# Nanobody mutations against a CGNR zinc finger protein

The target is a zinc finger CGNR domain-containing protein from Actinomycetes, possibly a single domain of it: MFVGGHVALNLVNTVAWRLDPARREERLPDDDALRRWAEAAGFTVVADGGVTEVRELREVAHRVLEPLATGAEPGDVEPLRRLIVGALARAEVASVVPLEWRIPVHGTRDLRDALALETWRLLQFEDLTRLCRCADDGCGRLFLDRSRNGSRRWCSSADCGNRERARRHYQRARR

The starting binder is a 113-residue nanobody: DVQLVESGGGLVQPGGSLRLSCAASESISRFYAMAWYRQGPGEQRELVAVIMGERKISYADSVKGRFTISRDNAKNMVYLLMSNLRPEDTAVYYCNRKNQEPWGQGTQVTVSS

Backbone model:
């Protein structure tokens, strides 16, 4: 489930098979799915709806992150800027040295805000030269490659690597 | 549909230097990141250096301090200056915009005494 190496990447990866419209799958279809995902990601969530807001942030973030993962110019950052500024306006200061922000997560808007700040932290503090997109032609998952040689090609070699081998075998058998 | 042509490889003695060039068929100012990769005999292609935007540069640990990546957007060129070359730097070198198809033919660098 969590292969991105950062929670903001794990969020954008909640759409499976982004590059294959026939297999594309929403992994956050409802509030219950969001709650389970958020708890697994380390957030405490009060059930009050709002999966739509988190999915909106997810897609706004993806439009910026996916081009960076493939070496293209970032997408329009203005929608992401607005979400981050809104999140900061509602945030508390957890520390001054260093300056750290905290959003106590009680509902979906607070979760959206916390995830907006995590997206900012990804862009600000992680080494984006290591941000990659999975080599499977249908997967579309994003990850930080922390391997020594920058040689990681798949979001999971035990997952997407195996599926690509099986797909190539099936295509050869049909020909 | 961007074509990338690598050049500048050759045979060099250990400790020598080479400057690799990558010419692009389209303006590279459109590409936020450009990178050099290499593939030694029987090895996987590995990342050597990335330049992202104007100021973010990253190097593989094995080449840090010896190699310098740069870009000249006006000339549509990306460069890799290689210094203090070692036999383990022997490989075909490729430029790319972060592991995206298509790949160029590459340029061979051979470091041997």
């Amino acid at each position: 489930m969590f292969v991105g190496g950062h929670v903001a990447l794990n969020l954008v990866n909640t759409v499976a098979w982004r590059l294959d419209p026939a297999r594309r799958e929403e992994r956050l279809p409802d509030d219950d799915a969001l709650r389970r995902w958020a708890e697994a990601a380390g957030f405490t969530v009060v059930a009050d709806g709002g999966v739509t807001e988190v999915r909106e942030l997810r897609e706004v973030a993806h439009r910026v992150l996916e081009p960076l993962a493939t070496g293209a110019e970032p997408g329009d950052v203005e929608p992401l800027r607005r979400l981050i500024v809104g999140a900061l306006a509602r945030a508390e200061v957890a520390s001054v040295v260093p300056l750290e922000w905290r959003i106590p997560v009680h509902g979906t808007r607070d979760l959206r805000d916390a995830l907006a700040l995590e997206t900012w932290r990804l862009l600000q503090f992680e080494d984006l030269t290591r941000l990659c997109r999975c080599a499977d032609d249908g997967c579309g998952r994003l990850f930080l490659d922390r391997s020594r040689n920058g040689s990681r090609r798949w979001c999971s070699s035990a997952d997407c690597g195996n599926r690509e081998r099986a797909r190539r075998h099936y295509q050869r058998a049909r020909r | 549909d961007v074509q990338l042509v690598e050049s500048g490889g050759g045979l060099v003695q250990p400790g020598g230097s080479l400057r690799l060039s990558c010419a692009a068929s389209e303006s590279i100012s459109r590409f936020y990141a450009m990178a050099w990769y290499r593939q030694g005999p029987g090895e996987q292609r590995e990342l050597v250096a990335v330049i992202m935007g104007e100021r973010k540069i990253s190097y593989a640990d094995s080449v840090k301090g010896r190699f310098t990546i740069s870009r000249d957007n006006a000339k549509n060129m990306v460069y890799l200056l290689m210094s203090n070359l070692r036999p383990e730097d022997t490989a075909v070198y490729y430029c790319n915009r972060k592991n995206q198809e298509p790949w160029g033919q590459g340029t061979q660098v051979t470091v041997s005494s």

The target site comprises a helix end and loop from Pro67 to Pro74, a segment from Asp127 to Arg133, and a loop from Arg148 to Gly150. Numbering is sequential along each chain and follows no antibody scheme.

All structures, and all verdicts on whether binding rises, falls or holds, come from computation rather than measurement. Each candidate carries mutations in the binder and is compared with the parent, the best design so far.

## Y32E/R97K

Y32E/R97K is predicted to diminish binding. In the parent, Tyr32 of CDR1 rests against target Leu68 and Ala72 through Pro74, while Arg97 of CDR3 only grazes target Thr70 and Gly71. The candidate has no reliable pose. Exchanging the ring for a carboxylate near target Glu73 may be unfavorable, but the two mutations cannot be separated.

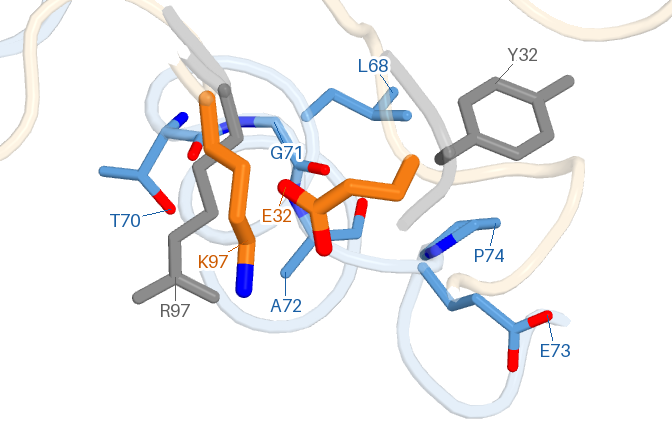
Y32E/R97K overlaid on the parent's pose near target Leu68 and Thr70 to Pro74, with old side chains gray, new ones orange and target residues blue. These views use one predicted model apiece and draw its polar contacts as dashes; the text goes by what most predictions agree on, which may be fewer bonds.

## A33L/K56Y

Predicted binding is essentially unchanged by A33L/K56Y, and the parent stays. Leu33 keeps alanine's backbone hydrogen bond to target Gly71. In CDR2, Tyr56 trades lysine's salt bridge with target Asp127 for hydrogen bonds to the backbone of Glu126 and Leu128. Binder Met52, Lys98 and Gln100 lose some contact, so gains and losses may cancel.

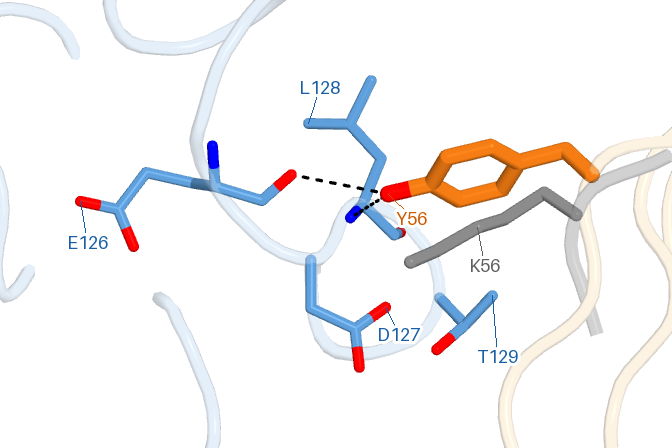
K56Y beside target Glu126 to Thr129.

## Y32S/K98T

With Y32S/K98T, binding is predicted to diminish, and no dependable pose emerges. The parent's Lys98, in CDR3, hydrogen-bonds to the backbone of target Leu68, Leu128 and Leu131, bridging two parts of the site. Threonine is probably too short to do this, although the Tyr32 ring is removed at the same time.

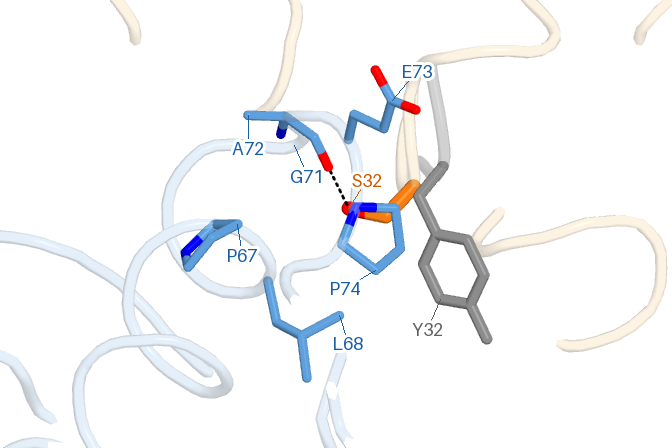
Y32S beside target Pro67, Leu68 and Gly71 to Pro74.

## R30K/S58R

R30K/S58R is predicted to boost binding and becomes the parent. Ser58 in CDR2 simply lies against target Thr129. Arg58 hydrogen-bonds to that residue's side chain and backbone, forms a salt bridge with Asp127, and packs against Arg130 despite their like charges. Binder Arg97 also gains contact with target Thr70 and Gly71. Position 30 in CDR1 only brushes target Glu73 before and after, making Arg58 the likelier contributor.

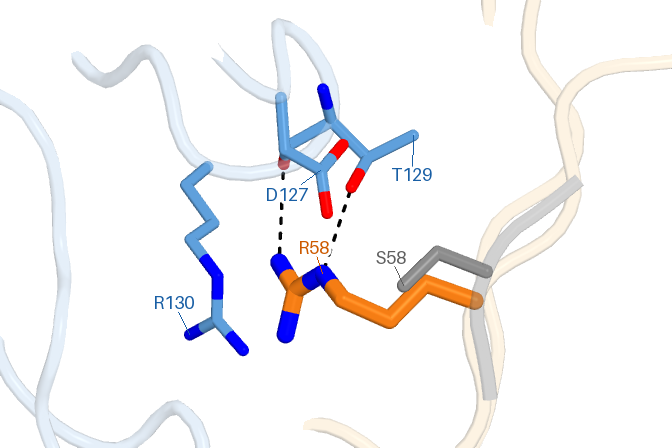
S58R beside target Asp127, Thr129 and Arg130.

## I28L/N99R

A boost in binding is predicted for I28L/N99R, and both mutations are carried forward. Position 28 in CDR1 has no persistent target contact with either side chain. In CDR3, Asn99 hardly reaches target Ala135 and Arg153, whereas the longer Arg99 hydrogen-bonds to the backbone of Gly150. This bond, with new packing of binder Lys98 on target Thr129, may outweigh repulsion from nearby Arg153.

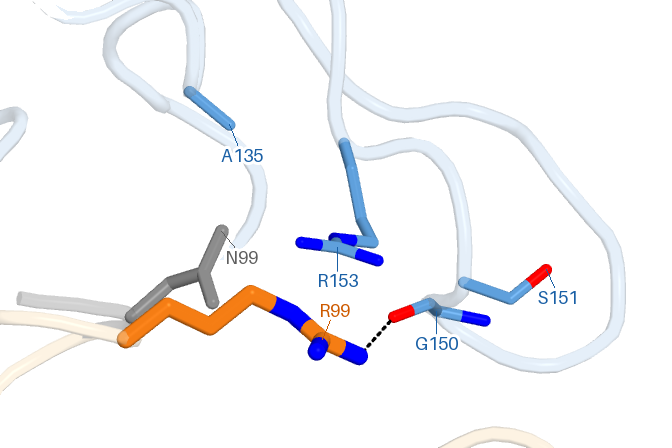
N99R beside target Ala135, Gly150, Ser151 and Arg153.

## F31I/Y32S

F31I/Y32S is predicted to boost binding and becomes the new parent. Position 31 remains marginal to the interface. Ser32 gives up the ring's packing on target Leu68 and Glu73 but keeps Pro74, and it hydrogen-bonds to the backbone of Gly71 and Ala72 through both its hydroxyl and its own backbone. Binder Lys30 gains a backbone bond to target Glu73, while Arg97 loses its hold on Thr70.

A small side chain plausibly lets the two loops pair more closely. The earlier setback with Y32S may therefore reflect K98T, although the parent also differs.

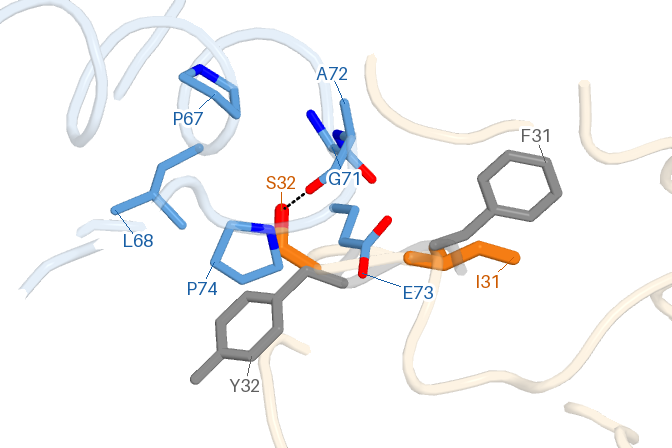
F31I/Y32S beside target Pro67, Leu68 and Gly71 to Pro74.

## S29F/R58E

S29F/R58E is predicted to diminish binding sharply, and the candidate adopts no well-defined pose. Ser29 in CDR1 only skims target Glu73, whereas Arg58 is hydrogen-bonded to target Thr129. Glutamate cannot donate such bonds and would bring negative charge near target Asp127. The bulk of Phe29 could also contribute.

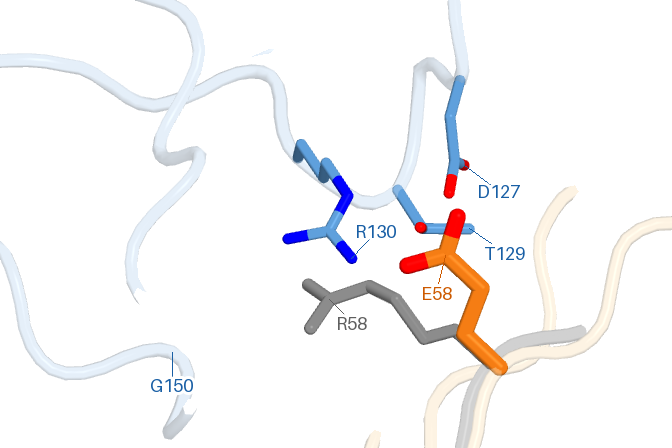
R58E overlaid on the parent's pose near target Asp127, Thr129, Arg130 and Gly150.

## A33G/K56N

A33G/K56N leaves predicted binding about level and is not adopted. In this parent, Ala33 and Lys56 make only glancing contacts. Gly33 is equally peripheral, Asn56 settles against target Thr129, and binder Ser32 loses its hydroxyl bond to target Gly71. Both mutated positions appear tolerant.

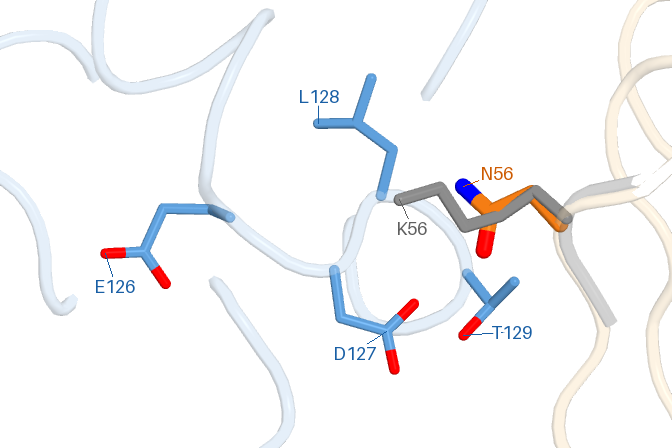
K56N beside target Glu126 to Thr129.

## S32R/R97M

Binding is predicted to diminish with S32R/R97M. Arg32 forms a salt bridge with target Glu73 but loses serine's bonds to Ala72, its hydroxyl bond to Gly71 and its packing on Pro74. Met97 lies against target Gly71 and Ala72 as arginine does, though without a charge. The new salt bridge apparently does not make up for these losses.

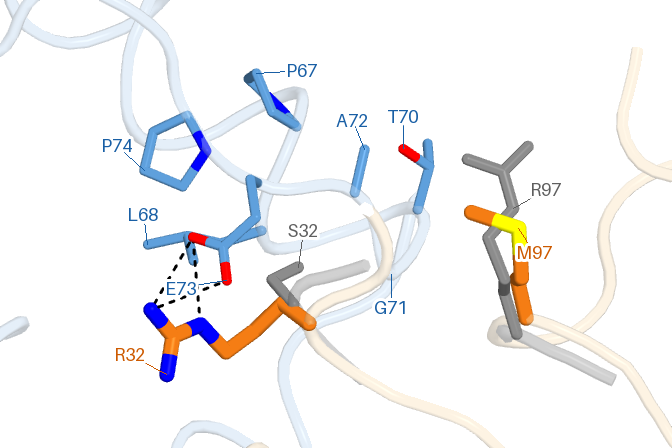
S32R/R97M beside target Pro67, Leu68 and Thr70 to Pro74.

## S29G/R97Y

S29G/R97Y is predicted to diminish binding greatly. Gly29, like serine, scarcely meets target Glu73, while Tyr97 shifts its packing from Gly71 and Ala72 to Thr70 and Gly71. Binder Ser32 loses its backbone bond to target Ala72 and its contact with Pro74. Either the rigid ring or the flexible glycine could unsettle the loop pairing.

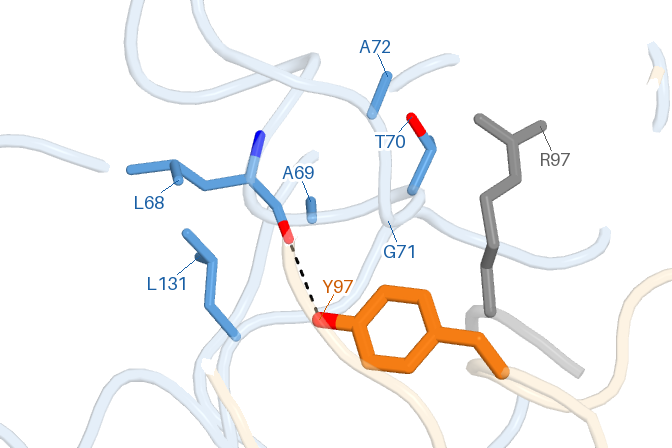
R97Y beside target Leu68 to Ala72 and Leu131.

## S32W/R58S

For S32W/R58S, the prediction is greatly diminished binding. Trp32 covers the same target residues as the original tyrosine, but the hydrogen bonds from binder position 32 to target Ala72 and from Lys30 to Glu73 disappear. Ser58 touches target Thr129 without hydrogen-bonding to it. New framework contacts from binder Glu46 and Leu47 to target Asn149 do not appear to compensate.

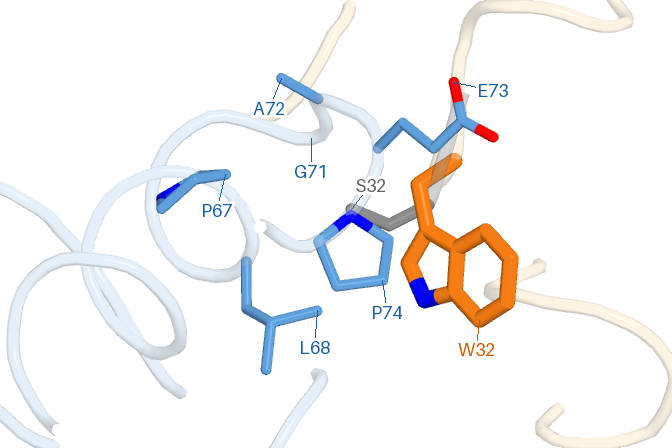
S32W beside target Pro67, Leu68 and Gly71 to Pro74.

## V50Y/K56R

V50Y/K56R is predicted to diminish binding markedly. The local contacts explain little: Tyr50 in CDR2 lies on target Thr129 as valine does, and Arg56 remains marginal. However, binder Met52 loses target Leu68, and Ser32 loses Pro74 and its backbone bond to Ala72. Since position 56 tolerates other replacements, the larger ring at 50 is the likelier cause, perhaps by displacing the binder.

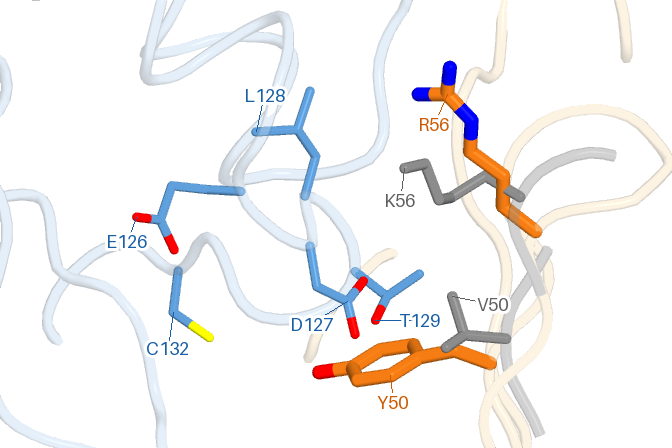
V50Y/K56R beside target Glu126 to Thr129 and Cys132.

## S32Q/R97N

A steep drop in binding is predicted for S32Q/R97N. Gln32 touches target Ala72 and Pro74 but retains only the Gly71 backbone bond from serine's network. The shorter Asn97 gives up packing on target Gly71 and Ala72 and just reaches Thr70. Both mutations probably loosen the hold on the same loop.

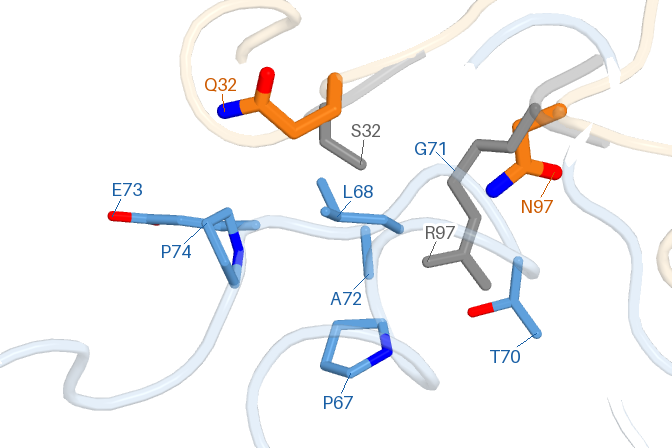
S32Q/R97N beside target Pro67, Leu68 and Thr70 to Pro74.

## K30E/R58S

K30E/R58S is predicted to diminish binding substantially. Glu30 preserves the backbone bond to target Glu73, though it places an acid beside an acid. Ser58 again lacks arginine's hydrogen bonds to target Thr129 and its packing on Arg130. Binder Ser32 also loses part of its contact with the target loop, so both regions may contribute.

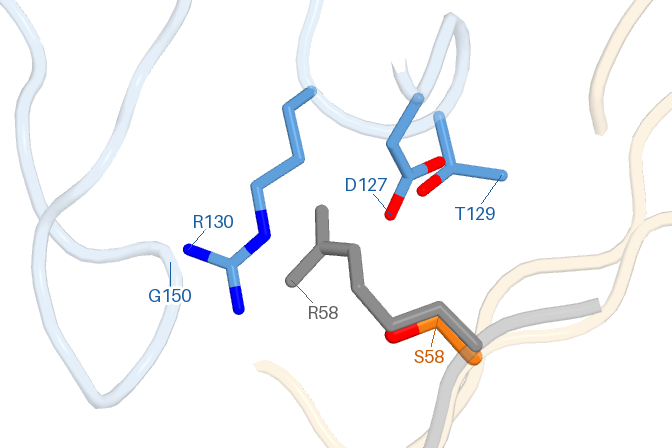
R58S beside target Asp127, Thr129, Arg130 and Gly150.

## S32F/R58T

With S32F/R58T, binding is predicted to diminish considerably. Phe32, like tryptophan, gains packing while the hydrogen bond to target Ala72 and binder Lys30's bond to Glu73 are lost. Thr58 hydrogen-bonds to the side chains of target Asp127 and Thr129, but misses the Thr129 backbone and Arg130. Polarity alone may not replace arginine's reach.

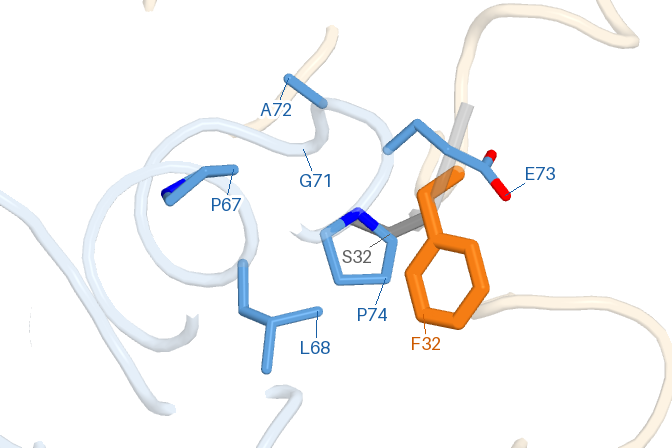
S32F beside target Pro67, Leu68 and Gly71 to Pro74.

## Final design

The best design carries I28L/R30K/F31I/Y32S/S58R/N99R. It has a confidently modelled interface and is predicted to bind far better than the starting nanobody.

Its sequence is: DVQLVESGGGLVQPGGSLRLSCAASESLSKISAMAWYRQGPGEQRELVAVIMGERKIRYADSVKGRFTISRDNAKNMVYLLMSNLRPEDTAVYYCNRKRQEPWGQGTQVTVSS

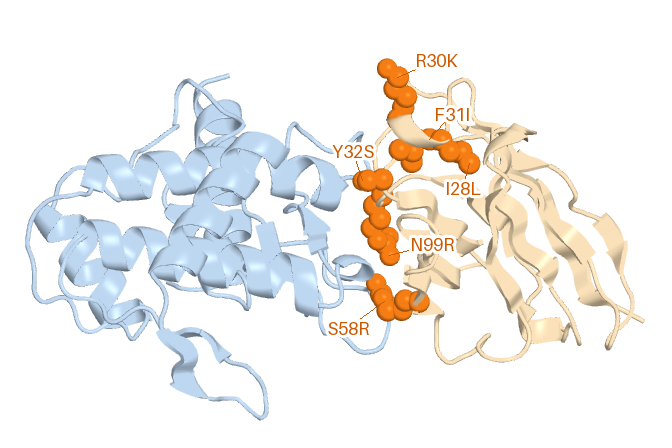
The final complex, with the target pale blue, the binder pale orange and side chains that differ from the start as orange spheres.

## What the target favors

Because mutations come in pairs, preferences at single positions are inferences. The predictions chiefly favor hydrogen bonds to the target's exposed backbone. Along target Gly71 to Glu73, these come from the backbone of binder Lys30 and from a small hydroxyl-bearing residue, Ser32, supported by the packing of Arg97.

Around target Thr129, the predictions favor a long hydrogen-bond donor, Arg58, alongside the aliphatic Val50 and Met52. Its initial salt bridge with target Asp127 does not persist in the final design, but its bonds to Thr129 do. In CDR3, long basic side chains suit the site: Lys98 reaches the backbone of target Leu68, Leu128 and Leu131, and Arg99 that of Gly150, while Gln100 rests on Thr70.

Binder positions 33 and 56 appear permissive. The predictions argue against larger side chains in place of Ser32, short or acidic ones at 58, an aromatic ring at 50, shortening Lys98, and replacing Arg97.